# Side-chain swaps in a minibinder against a Noviherbaspirillum DUF4157 protein

The starting design was an 80-residue minibinder that laid three strands and their neighbouring loops against a DUF4157 domain-containing protein from Noviherbaspirillum. All structures and binding changes here were predicted by computation, not observed experimentally.

Target sequence: MALSTLLLGRLLAAAVQFSGLPAIDVSDLPPIDVIDTGAFLKAVCPQKPARCVPMMAAFDTQHYRIVIRDSLNMDDPSHNSFLVHEMVHVLQYKRDGSTRFMSCEAVIESERQAFNAQNLYMESNGLLQREGSMLRYMKCPPPNRPVGDNSPPS

Starting binder: MELRVRVRSKGKKFKVSVEPLEPERNTKERFYYVIIERLGTDEEVELVVIENKKTGELNVVVDDEDEELMKELGLEITLI

Co-folded model of the target and the binder:
């Protein structure tokens, strides 16, 4: 699947509009790798692939890239909304660097912002479905214990 | 149709559990969570099996630690 610059520009504009984060140029987006499901699970959750079965896309801050599953239909707003979600993470990274993703609380807040933007994008396209309902059930461990694995659900 | 997993290993006994995973959104693929436990120990191997609904093709995803454990145990797996 090839992603057109026109599509990427529209999705990025939506990410900016619905997150309120400072805009970037389309050329400042990370590379976007479209990969099969098996490769996706190994890339995103190498230590526990089953955890990432519900995930459709991810932003890899270490390698500055977005990976998406080749099963997404980028003509479908419900599917391409997952790329909007990852673009919000790119905007968060551009503004704040890696510190936005370093604690359990910061990760949860980052995900809340990204899901809110994704859901507003879907609403603007007339969709009723919403993503990220599991986030309200995520909890951070007490401060006197090591921070556990807090990978985003999708 | 449910996935069946057969396990062979020299002199070791295992319990196999297969659980289908049904993500709400993606209907192109079926997912199965497979746990293979070595009886009498705390050792286990976890697998994700991905079935292409159109072709029936199966692919297996396992982390590196569990892949190494499978080699150490001489564990052979047949997917049906």
């Amino acid at each position: 699947m090839a992603l057109s610059t026109l599509l990427l520009g529209r999705l990025l504009a939506a990410a900016v509009q619905f997150s309120g984060l400072p805009a970037i140029d389309v050329s400042d987006l990370p590379p976007i790798d479209v990969i099969d499901t098996g490769a996706f699970l190994k890339a995103v959750c190498p230590q526990k692939p089953a955890r990432c079965v519900p995930m459709m896309a991810a932003f890899d801050t270490q390698h500055y890239r977005i990976v998406i599953r080749d099963s997404l239909n980028m003509d479908d707003p419900s599917h391409n909304s997952f790329l909007v979600h990852e673009m919000v993470h790119v905007l968060q990274y551009k503004r704040d660097g890696s510190t936005r993703f370093m604690s359990c609380e910061a990760v949860i807040e980052s995900e809340r912002q990204a899901f809110n933007a994704q859901n507003l994008y879907m609403e603007s396209n007339g969709l009723l479905q919403r993503e990220g309902s599991m986030l309200r059930y995520m909890k951070c461990p007490p401060p006197n214990r090591p921070v556990g694995d807090n990978s985003p659900p999708s | 149709m449910e996935l069946r997993v057969r396990v062979r290993s020299k002199g070791k006994k295992f319990k196999v559990s297969v659980e289908p995973l049904e993500p709400e959104r993606n209907t192109k693929e079926r997912f199965y969570y497979v746990i293979i436990e070595r009886l009498g120990t705390d050792e286990e191997v976890e697998l994700v099996v991905i079935e292409n609904k159109k072709t029936g093709e199966l692919n297996v995803v396992v982390d590196d630690e569990d892949e190494e454990l499978m080699k150490e145990l001489g564990l052979e797996i047949t997917l049906i």

In the middle, binder Phe31, Tyr33, Val48, Ile50 and Val61 covered the target helices bearing Thr37, Leu41, Pro49, Ala50 and Val53. Around them, binder Glu29, Glu46 and Asp64 paired with target Arg69, Lys48 and Lys42, while binder Arg25 reached target Glu131.

Each trial made swaps in the best binder so far, called the reference.

## Trial 1: Glu46Asp and Val48Ile

Glu46 formed a salt bridge with target Lys48, and Val48 rested on target Pro49 and Ala50. Predicted affinity fell, and the start remained the reference. No reliable pose emerged, so crowding by isoleucine or the shorter reach of aspartate could only be suspected.

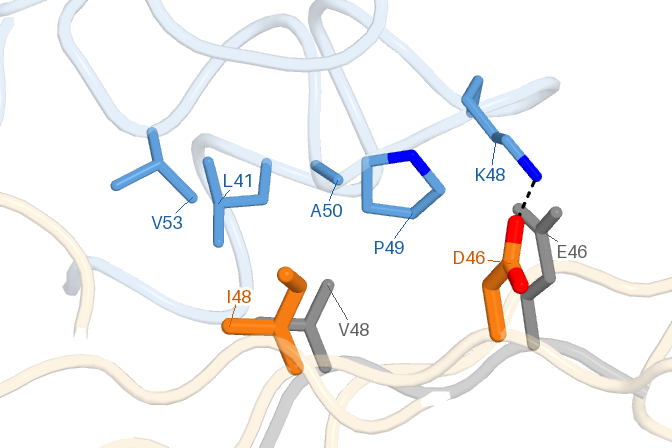
Val48Ile and Glu46Asp near target Lys48, Pro49 and Ala50, with old side chains gray, new ones orange and target residues blue. Here and below, any dashes link polar atoms that lie close in one sampled model; a bond that most other predictions lack is treated as absent in the text.

## Trial 2: Arg25Ala and Phe31Gln

Besides pairing with target Glu131, Arg25 lay against target Met56 and Phe82, while Phe31 covered target Thr37 and Val53. The swaps lowered predicted affinity and were dropped. The binder's placement was uncertain; losing arginine's charge and long side chain was one plausible cost.

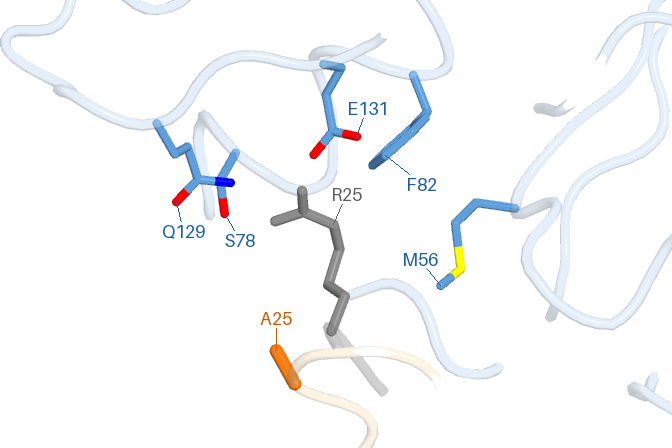
Arg25Ala, overlaid on the reference pose, near target Met56, Phe82 and Glu131.

## Trial 3: Lys28Arg, Glu29Tyr and Val48Asn

Lys28 grazed target Ser71, Glu29 bonded to target Thr37 and Arg69, and Val48 met target Pro49 and Ala50. Predicted affinity declined, leaving the reference unchanged. There was no dependable pose to inspect, though polar asparagine may have suited that nonpolar patch poorly.

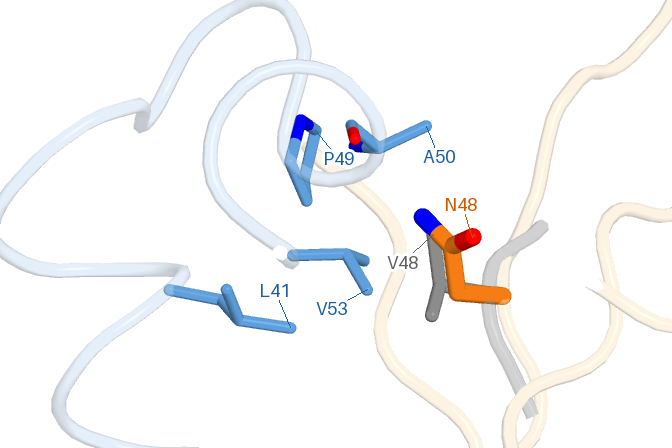
Val48Asn, superimposed on the reference pose, beside target Leu41, Pro49 and Ala50.

## Trial 4: Arg25Lys, Asn26Gln and Ile50Arg

Arg25 engaged target Met56, Phe82 and Glu131, Asn26 had no regular partner, and Ile50 leaned on target Thr37. The variant lost predicted affinity and was discarded. Its pose was unresolved. Lysine lacks arginine's flat, branched tip, and a charge at position 50 may have been hard to bury.

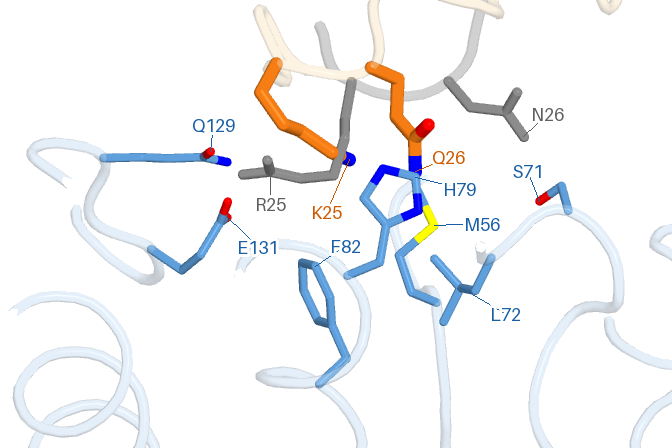
Arg25Lys and Asn26Gln with target Met56, Ser71, Phe82 and Glu131.

## Trial 5: Tyr33Glu and Asp63Ser

Tyr33, on a strand, sat against target Ala50, and Asp63, in a loop, against target Gln47. Predicted affinity rose sharply, making this the reference. Glu33 only brushed Ala50, while Ser63 still met Gln47. These contacts did not explain the gain, and neither swap could be credited alone.

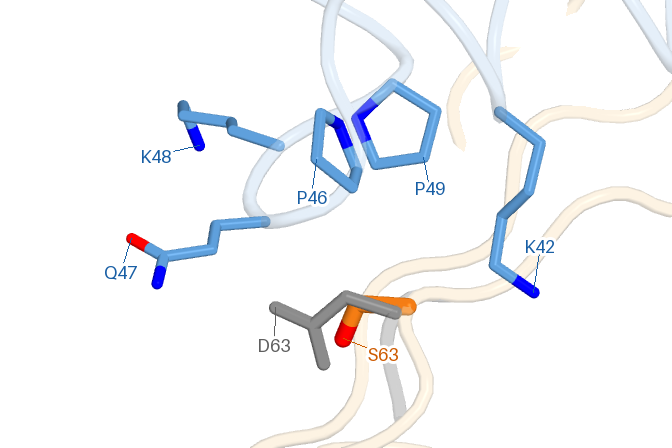
Asp63Ser beside target Lys42, Pro46 and Gln47.

## Trial 6: Phe31Tyr, Ile50Pro and Asp64Glu

Phe31 touched target Thr37 and Val53, Ile50 also met Thr37, and Asp64 paired with target Lys42. A steep fall in predicted affinity ruled the set out. The binder could not be placed reliably. Proline, lacking a backbone NH, may have disrupted the strand.

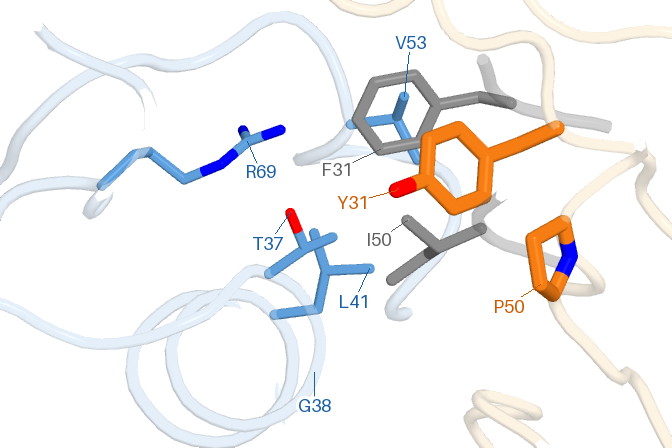
Phe31Tyr and Ile50Pro near target Thr37, Leu41 and Val53.

## Trial 7: Phe31Tyr and Asn59Thr

Phe31 lay on target Thr37 and Val53, and Asn59 skimmed target Asp36 and Gly38. Predicted affinity held about level, so the reference stayed. Tyr31 kept Val53 and hydrogen-bonded to target Arg69, while Thr59 made no lasting contact. Elsewhere, binder Arg25 gained a hydrogen bond to the target's Pro54 backbone, and binder Glu29 lost one to target Ser71. Tyrosine's apparent tolerance pointed to Ile50Pro or Asp64Glu as the previous trial's problem.

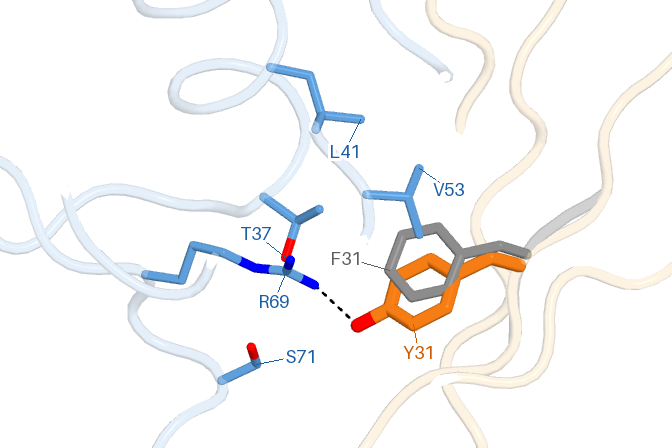
Phe31Tyr among target Thr37, Val53 and Arg69.

## Trial 8: Lys28Phe, Ile50Leu and Asp64Thr

Lys28 lightly touched target Asp70 and Ser71, Ile50 contacted target Thr37, and Asp64 bridged to target Lys42. Predicted affinity dropped heavily, and nothing was kept. No trustworthy pose resulted. Threonine could not supply the salt bridge, and leucine's different branching may also have mattered.

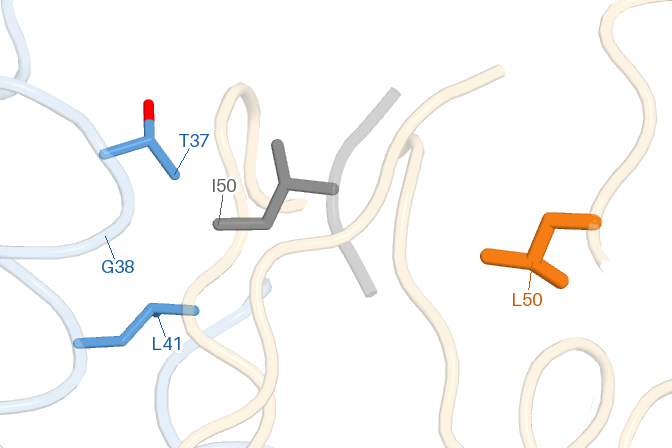
Ile50Leu, overlaid on the reference pose, near target Thr37, Gly38 and Leu41.

## Trial 9: Phe31Ile, Glu46Asp and Val62Ala

Phe31 covered target Thr37 and Val53, Glu46 paired with target Lys48, and Val62's backbone hydrogen-bonded to target Lys42. Together the swaps raised predicted affinity and entered the reference.

Ile31 retained Val53, Asp46 the salt bridge, and Ala62 the backbone bond. Binder Val48 also reached target Leu41, and binder Glu67 paired with target Lys42. Smaller side chains perhaps let the sheet settle closer. Asp46's presence here made Val48Ile the likelier culprit in trial 1.

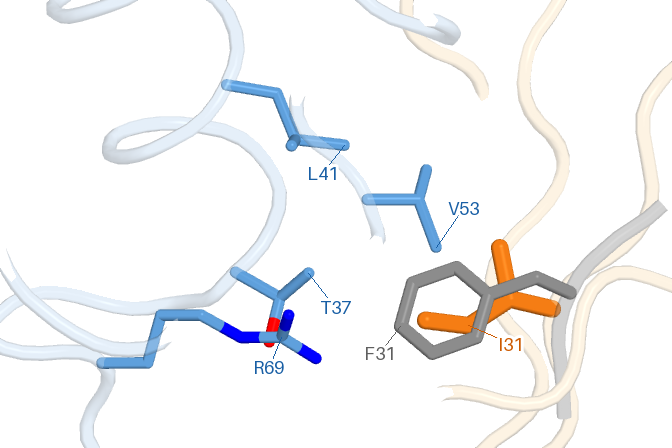
Phe31Ile facing target Thr37, Leu41 and Val53.

## Trial 10: Lys28Leu, Asp46Asn and Ala62Trp

Lys28 rested on target Ser71, Asp46 paired with target Lys48, and Ala62's backbone held target Lys42. Predicted affinity plunged, and the reference stood. With the pose uncertain, the neutralised acid and the bulky tryptophan were both reasonable suspects.

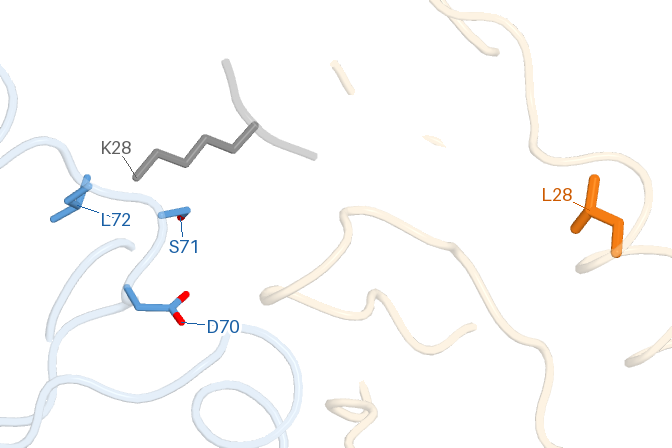
Lys28Leu, superimposed on the reference pose, by target Asp70, Ser71 and Leu72.

## Trial 11: Glu24Tyr, Glu33Phe and Ser63Asp

Glu24 had no consistent contact, Glu33 met target Ala50, and Ser63 met target Gln47. Predicted affinity went down, so the swaps were dropped. Tyr24 gained target Phe82 and Glu131, and the other two kept their partners, but binder Asp46 lost its bridge to target Lys48. Restoring an aromatic at 33 and aspartate at 63 may have undone part of trial 5's benefit.

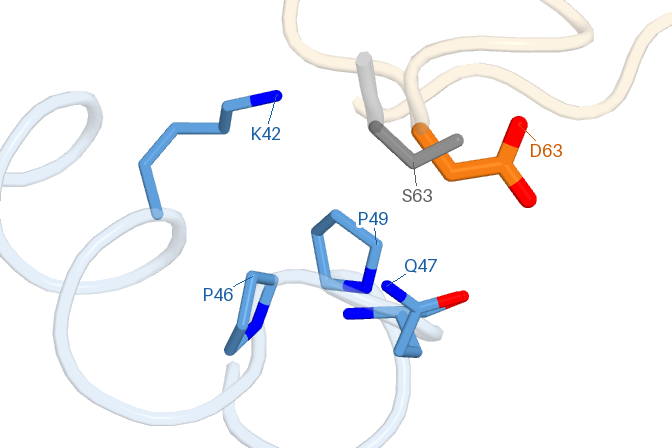
Ser63Asp near target Lys42, Pro46 and Gln47.

## Trial 12: Val48Leu and Ile50His

These strand neighbours sat centrally, Val48 on target Leu41, Pro49 and Ala50, and Ile50 on target Thr37. The fall in predicted affinity was large, and neither was kept. Both replacements touched the same partners, although binder Lys28 left target Ser71. Contacts explained little; the patch may have required the shapes of valine and isoleucine.

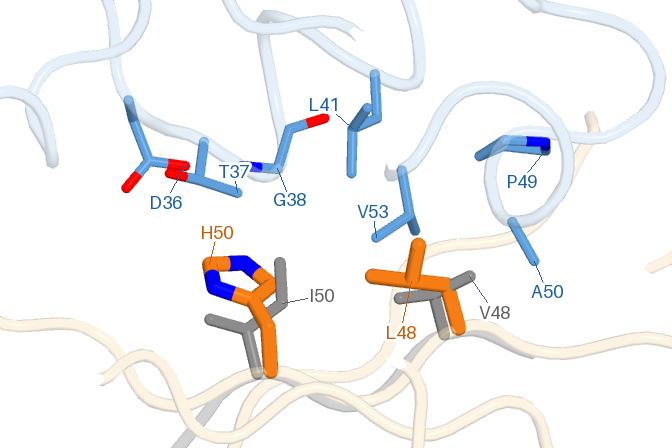
Val48Leu and Ile50His against target Thr37, Leu41, Pro49 and Ala50.

## Trial 13: Pro23Gly and Glu24Asp

In the binder's loop, Pro23 touched target Val53, while Glu24 lacked a stable partner. Predicted affinity was essentially unchanged, and the reference was retained. Neither new residue made steady contact, but binder Glu22 picked up target Val53 and Arg69, possibly compensating.

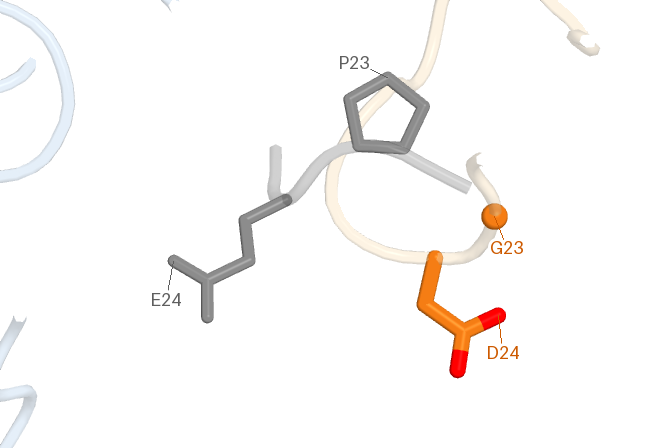
Pro23Gly and Glu24Asp, with the old binder overlaid on the new pose and no target residue near enough to draw.

## Trial 14: Glu24Met, Val61Asp and Asp64Gly

Glu24 was unengaged, Val61 nestled against target Gly38, Lys42 and Pro49, and Asp64 paired with that lysine. Predicted affinity fell steeply, and the variant was set aside. Met24 reached target Met56, His79 and Phe82, but Asp61 only grazed its patch, and target Lys42 lost its bonds to binder positions 62, 64 and 67. A charge on a nonpolar surface, a flexible glycine in a helix, or both probably loosened this end.

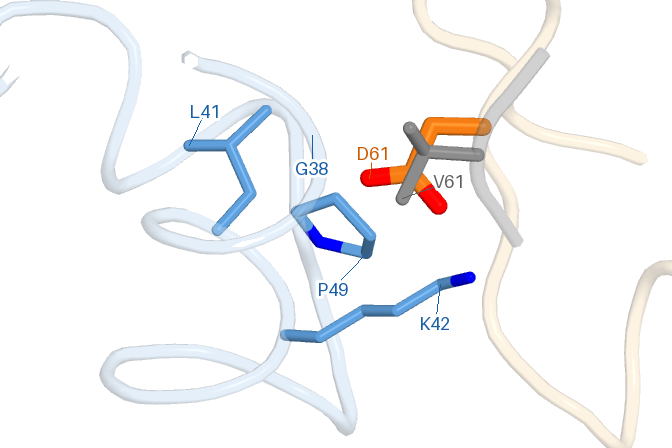
Val61Asp beside target Gly38, Leu41, Lys42 and Pro49.

## Trial 15: Glu24Pro, Glu29Asp and Glu65Ser

Glu24 and Glu65 had no persistent contacts. Glu29 bonded to target Thr37 and Arg69 but sat near the like-charged target Asp70. Predicted affinity climbed, and this became the reference.

Pro24 settled on target Pro54, Met56 and Phe82, while binder Arg25 and Thr27 gained hydrogen bonds to target Ser78 and Ser71, respectively. Asp29 kept only target Thr37, Ser65 stayed free, and binder Glu67 lost target Lys42. Proline may have organised the loop, and the shorter acid may have eased repulsion, but neither effect was isolated.

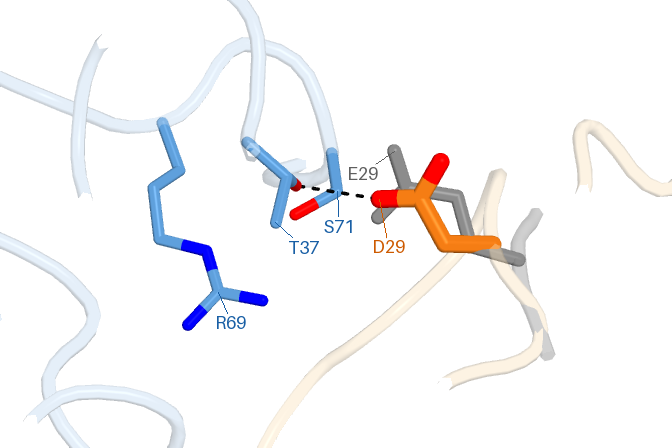
Glu29Asp with target Thr37, Arg69 and Ser71.

## Trial 16: Ile31Arg, Ala62Tyr and Ser63Glu

Ile31 lay on target Val53, Ala62's backbone bonded to target Lys42, and Ser63 touched target Gln47. Predicted affinity sank far below the reference, which stayed. No convincing pose emerged. Charge against Val53 or extra bulk in the loop could have been responsible.

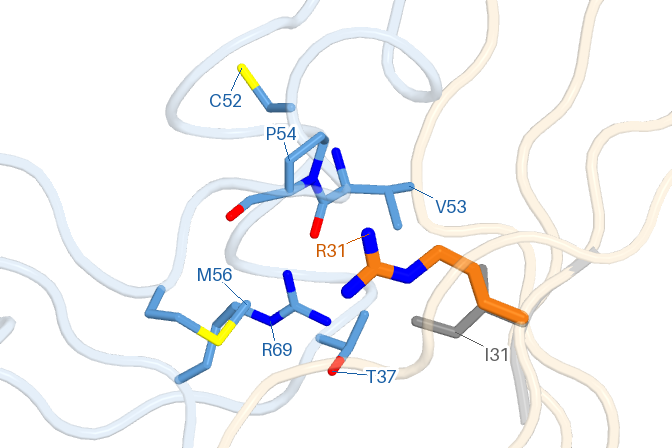
Ile31Arg, overlaid on the reference pose, near target Thr37, Val53 and Arg69.

## What this target wants from a binder

The best design came from trial 15, with predicted affinity far above the start and a confidently modelled interface. It carried Glu24Pro, Glu29Asp, Phe31Ile, Tyr33Glu, Glu46Asp, Val62Ala, Asp63Ser and Glu65Ser.

Final binder: MELRVRVRSKGKKFKVSVEPLEPPRNTKDRIYEVIIERLGTDEEVDLVVIENKKTGELNVVASDSDEELMKELGLEITLI

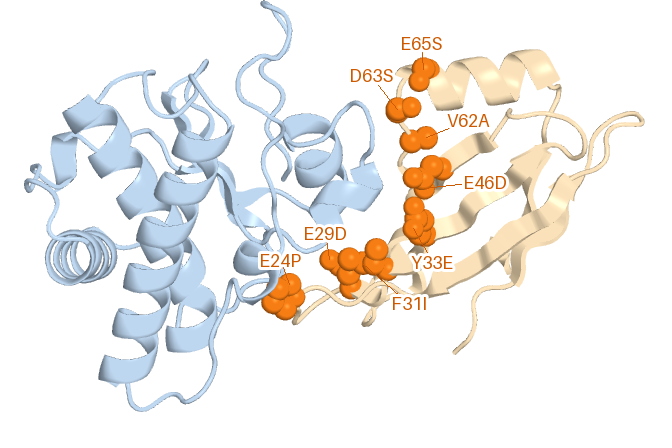
The final complex, with the target pale blue, the binder pale orange and side chains changed from the start as orange spheres.

Because swaps came in groups, individual preferences remained inferences. The predictions favored a compact nonpolar centre, with binder Ile31, Val48, Ile50 and Val61 covering the target's Thr37, Leu41, Pro49 and Val53 surface. Every variant altering position 48 or 50 did worse, even with conservative replacements.

Around that centre, they favored binder acids at 46 and 64 facing target Lys48 and Lys42, and Asp29 hydrogen-bonding to target Thr37. Binder Pro24 and Arg25 suited the patch around target Phe82, with arginine also pairing with target Glu131. Glu33 and small residues at 62 and 63 completed the preferred binder.

The predictions disfavored sets that put charge in the centre, removed the acids at 46 or 64, replaced Arg25, or placed a large aromatic at 62. Extra contacts at position 24 did not rescue designs that lost their hold on either target lysine.